The starting design is an antibody Fv set against a largely helical face of mandibular organ-inhibiting hormone from Libinia emarginata. All structures and binding outcomes here are computed predictions, not measurements.

Target: QIFDPSCKGLYDRGLFSDLEHVCKDCYNLYRNPQVTSACRVNCYSNRVFRQCMEDLLLMEDFDKYARAIQTV

Starting Fv: VH: QVQLQQSGPRLVRPSQTLSLTCAISGDSVPFSVIYWSWIRQSPSRGLEWLGRTIYKNGWKNDYAVSVKSRITVNPDTSRNQFTLQLNSVTPEDTALYYCARKETNILNPDVSAFDYWGQGTLVTVSS VL: QSALTQPASVSGSPGQSITISCTGTSSDVGLFDFVNWYQQHPDKAPKVLLYEVSKRPSGVSSRFSGSKSGNTASLTISGLQAEDQADYHCSSLNSKTAIVFGGGTKLTVL

Numbering is sequential along each chain, not by an antibody scheme. In CDR-H3, heavy-chain Ile106 nestles among target Tyr30, Val35, Val48 and Gln51. In CDR-L1, light-chain Leu31 and Phe32 cover a second patch around target Phe62, Ala66 and Ile69. Salt bridges join heavy-chain Arg52 to target Glu54 and light-chain Glu52 to target Arg47.

The first mutant combines heavy-chain L107H and P109Y with light-chain L31K, and it ranks worse than the start. Originally, heavy-chain Leu107 touches target Gln34 and Val35, and Pro109 rests against target Arg47. Light-chain Leu31 contacts target Ala66 and Ile69. Making two contacting leucines polar plausibly costs packing, but the mutant's placement is too uncertain to assign blame.

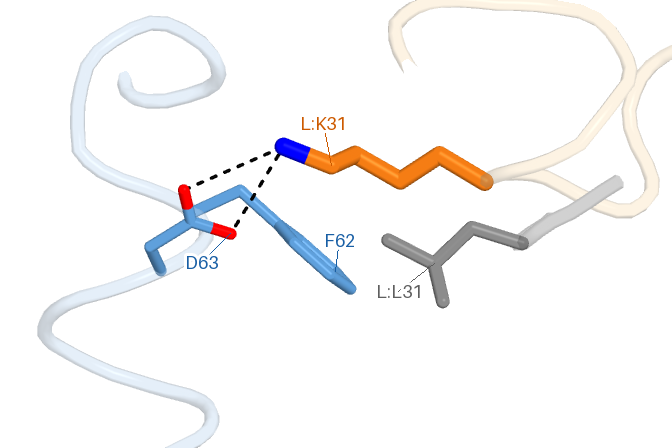
Light-chain L31K near target Phe62 and Asp63, with the old binder laid onto the new pose (old side chain gray, new orange, target residues blue). These views use one predicted model apiece and draw its polar contacts as dashes; a bond that most other predictions lack is treated as absent in the text.

Heavy-chain V111T, S112D and A113G together rank about the same as the start, which remains the current lead. Of these CDR-H3 residues, only Ser112 originally grazes the target, at Arg47. The pose shifts, leaving the new Asp112 near the like-charged target Glu54. Heavy-chain Val33 gains contacts with target Leu29, Tyr30 and Asp55 while heavy-chain Arg52 loses its salt bridge, so gains and losses may cancel.

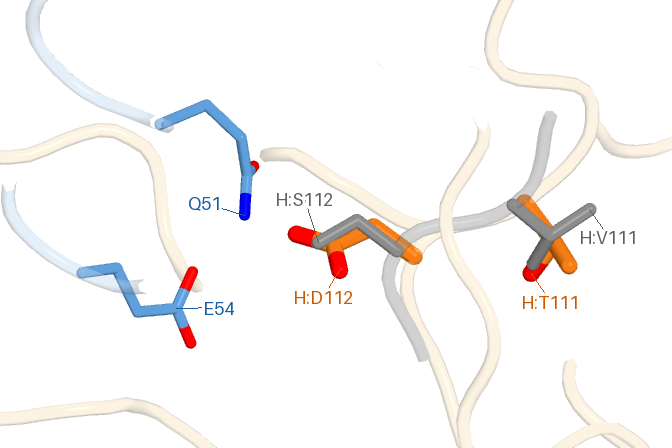
Heavy-chain S112D and V111T with target Gln51 and Glu54, the old binder overlaid on the new pose.

With heavy-chain I54R, P109Q and S112D, the design ranks far better and becomes the current lead. This time Asp112 forms a salt bridge with target Arg47. Gln109 gives up the proline's contact with that arginine, and position 54 in CDR-H2 has no steady contact before or after. The new charge pair is a tempting explanation, but the three mutations are not separated.

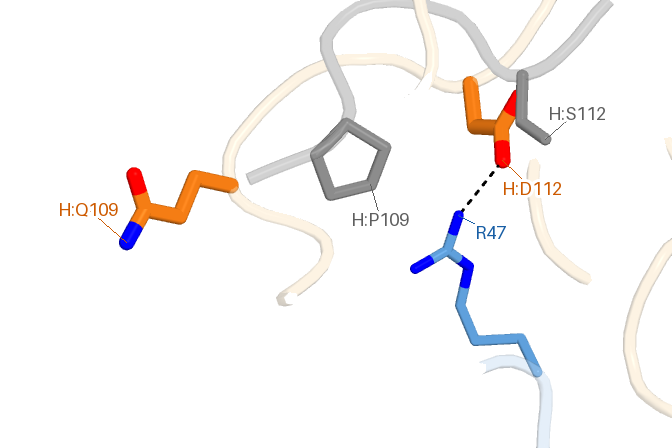
Heavy-chain S112D and P109Q with target Arg47.

Heavy-chain K56S leaves the ranking essentially unchanged and is not kept. The CDR-H2 lysine hydrogen-bonds to target Tyr30, whereas serine makes no lasting contact. Either that bond is worth little, or a new contact between light-chain Phe32 and target Met53 offsets it.

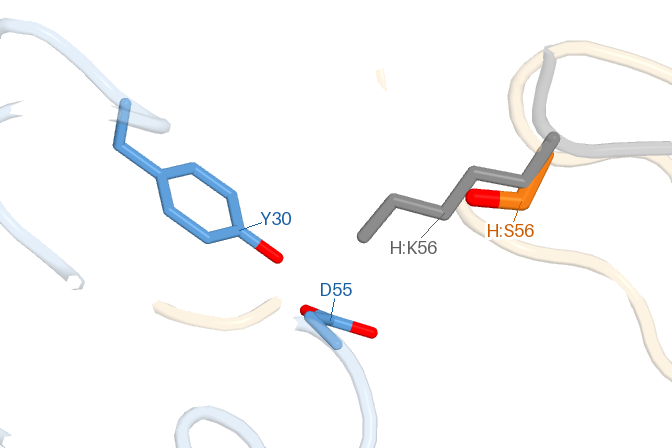
Heavy-chain K56S with target Tyr30 and Asp55.

Heavy-chain T104D and L107V plus light-chain E52W rank slightly better, and all three carry forward. In CDR-H3, Val107 keeps the leucine's contacts with target Gln34 and Val35, while Asp104 loses the threonine's faint touch on target Arg47 and Gln51. In CDR-L2, Trp52 trades a salt bridge for packing against target Arg47, a reasonable exchange since aromatic rings pair well with guanidinium groups. Heavy-chain Arg54 also now bridges to target Glu54, so the small gain has several possible sources.

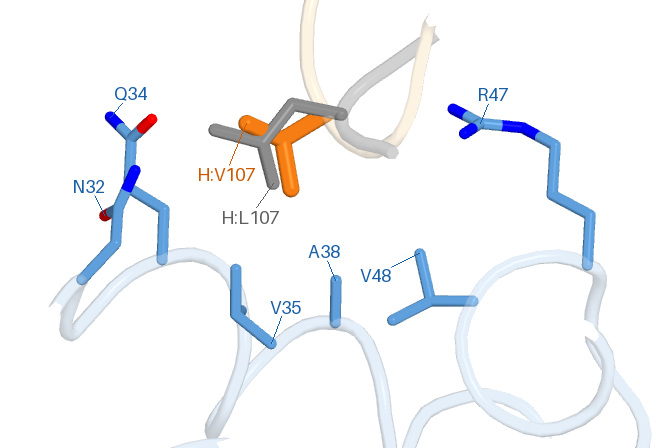
Heavy-chain L107V amid target residues including Gln34, Val35 and Ala38.

A mutant carrying heavy-chain R54I with light-chain S95V and T97S ranks far worse. In the current lead, heavy-chain Arg54 and light-chain Thr97 both engage target Glu54, and light-chain Ser95 in CDR-L3 lies against target Phe62. Disturbing two partners of Glu54 could be costly, as could a branched valine beside Phe62, but no reliable pose emerges to distinguish these ideas.

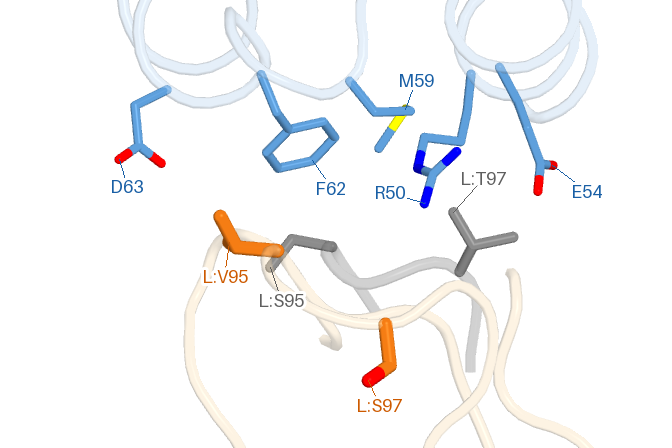
Light-chain S95V and T97S with target Arg50, Glu54, Met59, Phe62 and Asp63.

Light-chain S27F, F32A and W52Y also rank far worse than the current lead. Beforehand, Ser27 touches target Phe62, Trp52 meets target Arg47, and Phe32 spans target Ser45, Asn46, Arg50, Met53, Phe62 and Ile69. Alanine cannot fill the space of that ring, making F32A the natural suspect, though it is not tested alone and the mutant cannot be placed with confidence.

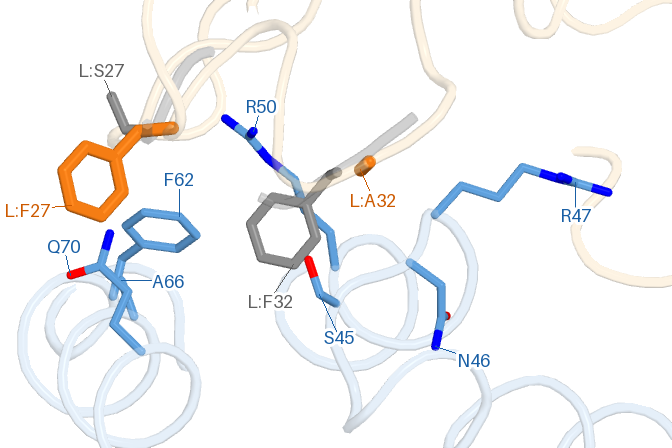
Light-chain F32A and S27F with target residues including Asn46, Arg50 and Phe62.

On its own, light-chain W52E probably ranks worse, so the tryptophan stays. Glutamate restores the salt bridge to target Arg47 in place of ring packing, while heavy-chain Arg54 loses its bridge to target Glu54. This tentatively suggests that aromatic cover suits Arg47 at least as well as an opposite charge.

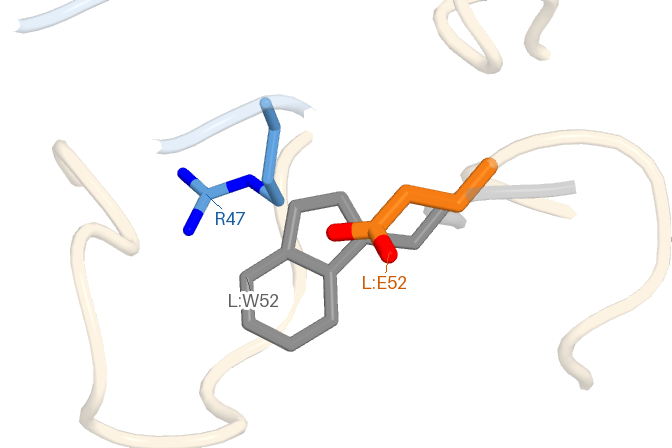
Light-chain W52E beside target Arg47.

Combining heavy-chain Q109E with light-chain N94R and T97E gives a mutant that ranks far worse. Heavy-chain Gln109 has no steady contact to lose, but light-chain Asn94 makes a backbone hydrogen bond with target Arg50, and Thr97 touches target Glu54. A glutamate at 97 might repel Glu54, although without a trustworthy pose that remains conjecture.

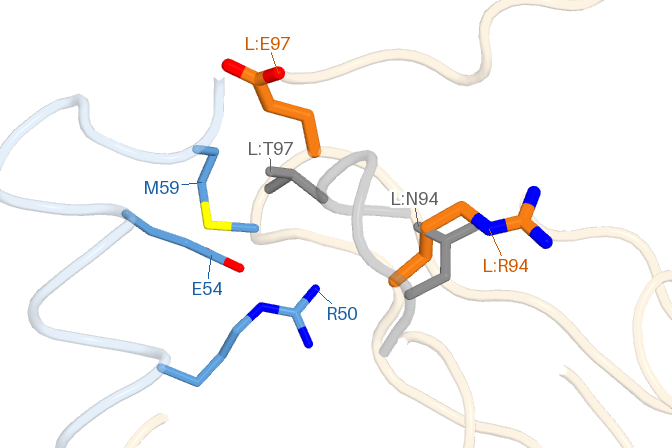
Light-chain N94R and T97E with target Arg50, Glu54 and Met59.

Light-chain N94R alone ranks far worse than the current lead, so it could account for the preceding result. The backbone hydrogen bond with target Arg50 survives, and the differences appear elsewhere. Heavy-chain Ile106 loses its backbone bond with target Arg47, heavy-chain Lys102 comes close to that same positive residue, and heavy-chain Arg54 switches from target Glu54 to Asp55. The long, charged side chain seems to unsettle the interface indirectly.

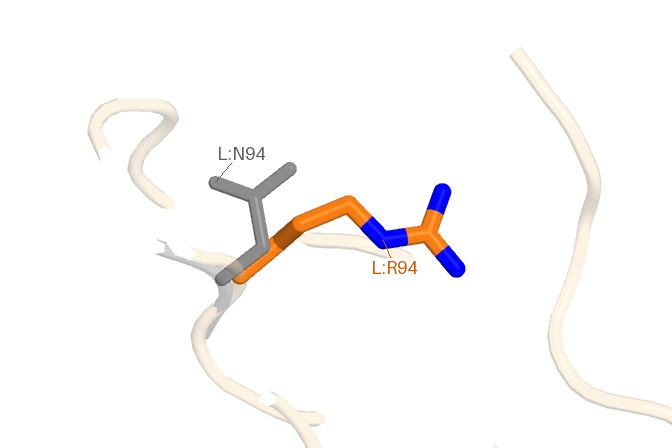
Light-chain N94R, with no target residue near enough to draw.

Heavy-chain V107L and Q109P with light-chain W52E rank level with the current lead and are not adopted. All three restore starting residues. Leu107 keeps the contacts with target Gln34 and Val35 and adds a backbone bond with target Arg47, which also regains the proline's packing and the glutamate's salt bridge. Those contacts may make up for the missing tryptophan.

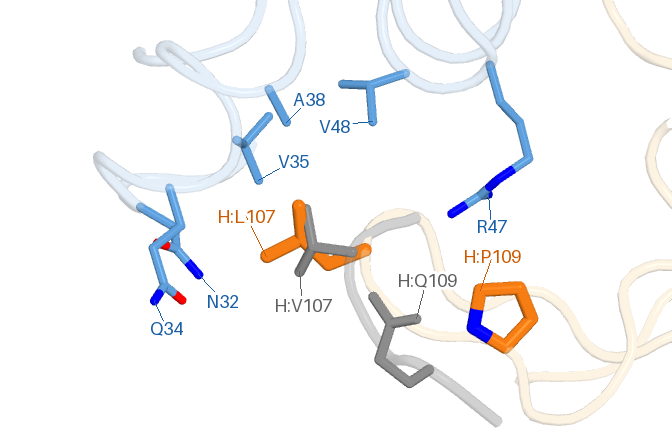
Heavy-chain V107L and Q109P with target residues including Gln34, Val35 and Arg47.

Light-chain T97K ranks better and becomes the current lead. Threonine touches only target Glu54, while lysine also reaches target Met59. Its long aliphatic stem plausibly suits the methionine, and its charge may suit the acidic neighbourhood, although no salt bridge is modelled for it. Here the gain belongs to a single mutation.

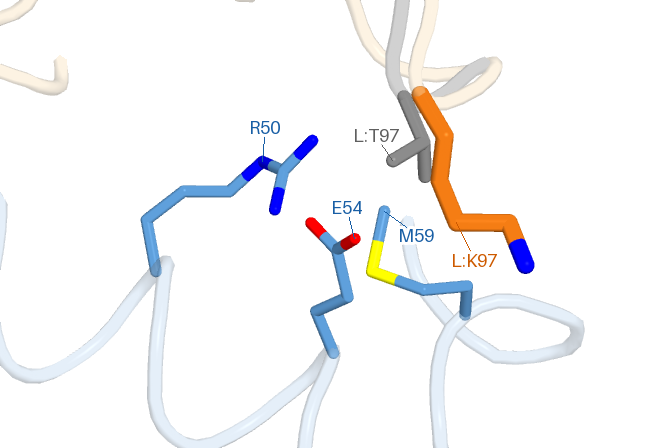
Light-chain T97K with target Arg50, Glu54 and Met59.

The ranking barely moves with heavy-chain R54I and D112S plus light-chain W52E, and the current lead stands. Ile54 loses the bridge to target Glu54. Asp112 has no steady contact by this stage, and serine only brushes target Arg47, which gains bridges from light-chain Glu52 and heavy-chain Asp104. Thus heavy-chain Arg54 and Asp112 look replaceable in this setting, despite arriving with a large improvement.

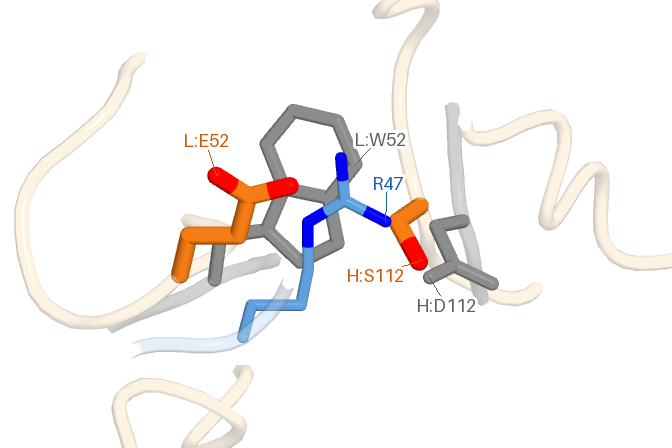
Light-chain W52E and heavy-chain D112S with target Arg47.

Heavy-chain I106V and V107L with light-chain W52E rank worse. Val106 still touches target Tyr30 and Val48, but loses target Val35, Gln51 and the backbone bond with Arg47. Leu107 keeps the valine's contacts, and Glu52 again swaps packing for a salt bridge. The shorter side chain at 106 may underfill its site, but W52E is probably unfavorable alone and could share the blame.

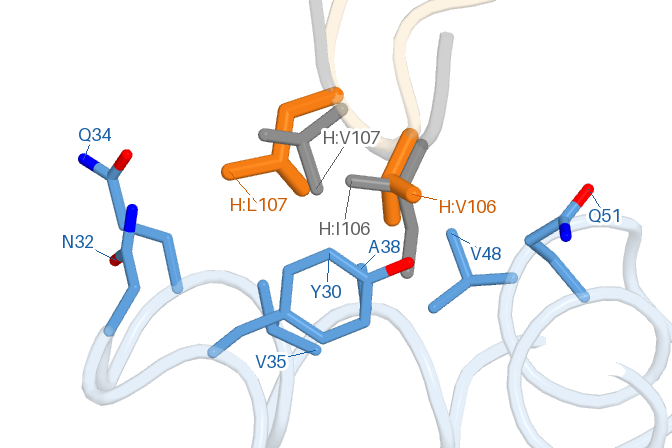
Heavy-chain I106V and V107L with target residues including Tyr30, Val35, Val48 and Gln51.

The best design overall is the light-chain T97K mutant, which also carries light-chain E52W and heavy-chain I54R, T104D, L107V, P109Q and S112D. It ranks far better than the start, with moderate confidence in its predicted interface.

Final Fv: VH: QVQLQQSGPRLVRPSQTLSLTCAISGDSVPFSVIYWSWIRQSPSRGLEWLGRTRYKNGWKNDYAVSVKSRITVNPDTSRNQFTLQLNSVTPEDTALYYCARKEDNIVNQDVDAFDYWGQGTLVTVSS VL: QSALTQPASVSGSPGQSITISCTGTSSDVGLFDFVNWYQQHPDKAPKVLLYWVSKRPSGVSSRFSGSKSGNTASLTISGLQAEDQADYHCSSLNSKKAIVFGGGTKLTVL

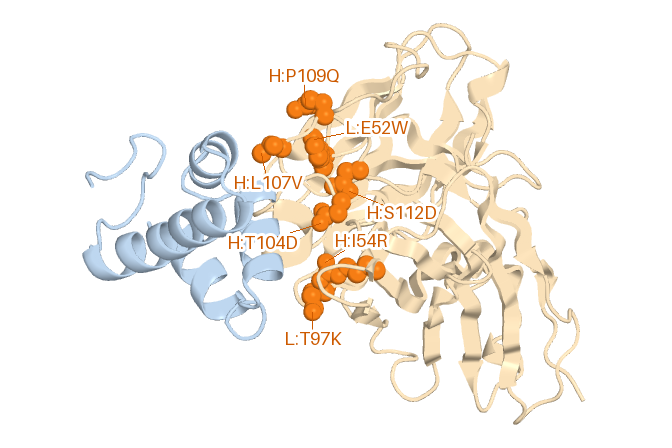
The whole final complex, with the target pale blue, the binder pale orange and side chains that differ from the start as orange spheres.

For this target, the predictions favor keeping two hydrophobic anchors: isoleucine at heavy-chain 106 against target Tyr30, Val35 and Val48, and light-chain Phe32, with Leu31 beside it, on the patch around target Phe62. Both preferences are inferred from combined mutants. Heavy-chain 107 accepts valine or leucine. Target Arg47 takes aromatic or acidic partners, with a tentative edge for tryptophan at light-chain 52.

Around target Glu54, the favored design presents positive side chains: heavy-chain Arg52, the apparently replaceable Arg54 and, best supported, light-chain Lys97, which also reaches target Met59. The predictions argue most clearly against arginine in place of light-chain Asn94, and more tentatively against shrinking the anchors or making their hydrophobic neighbours polar.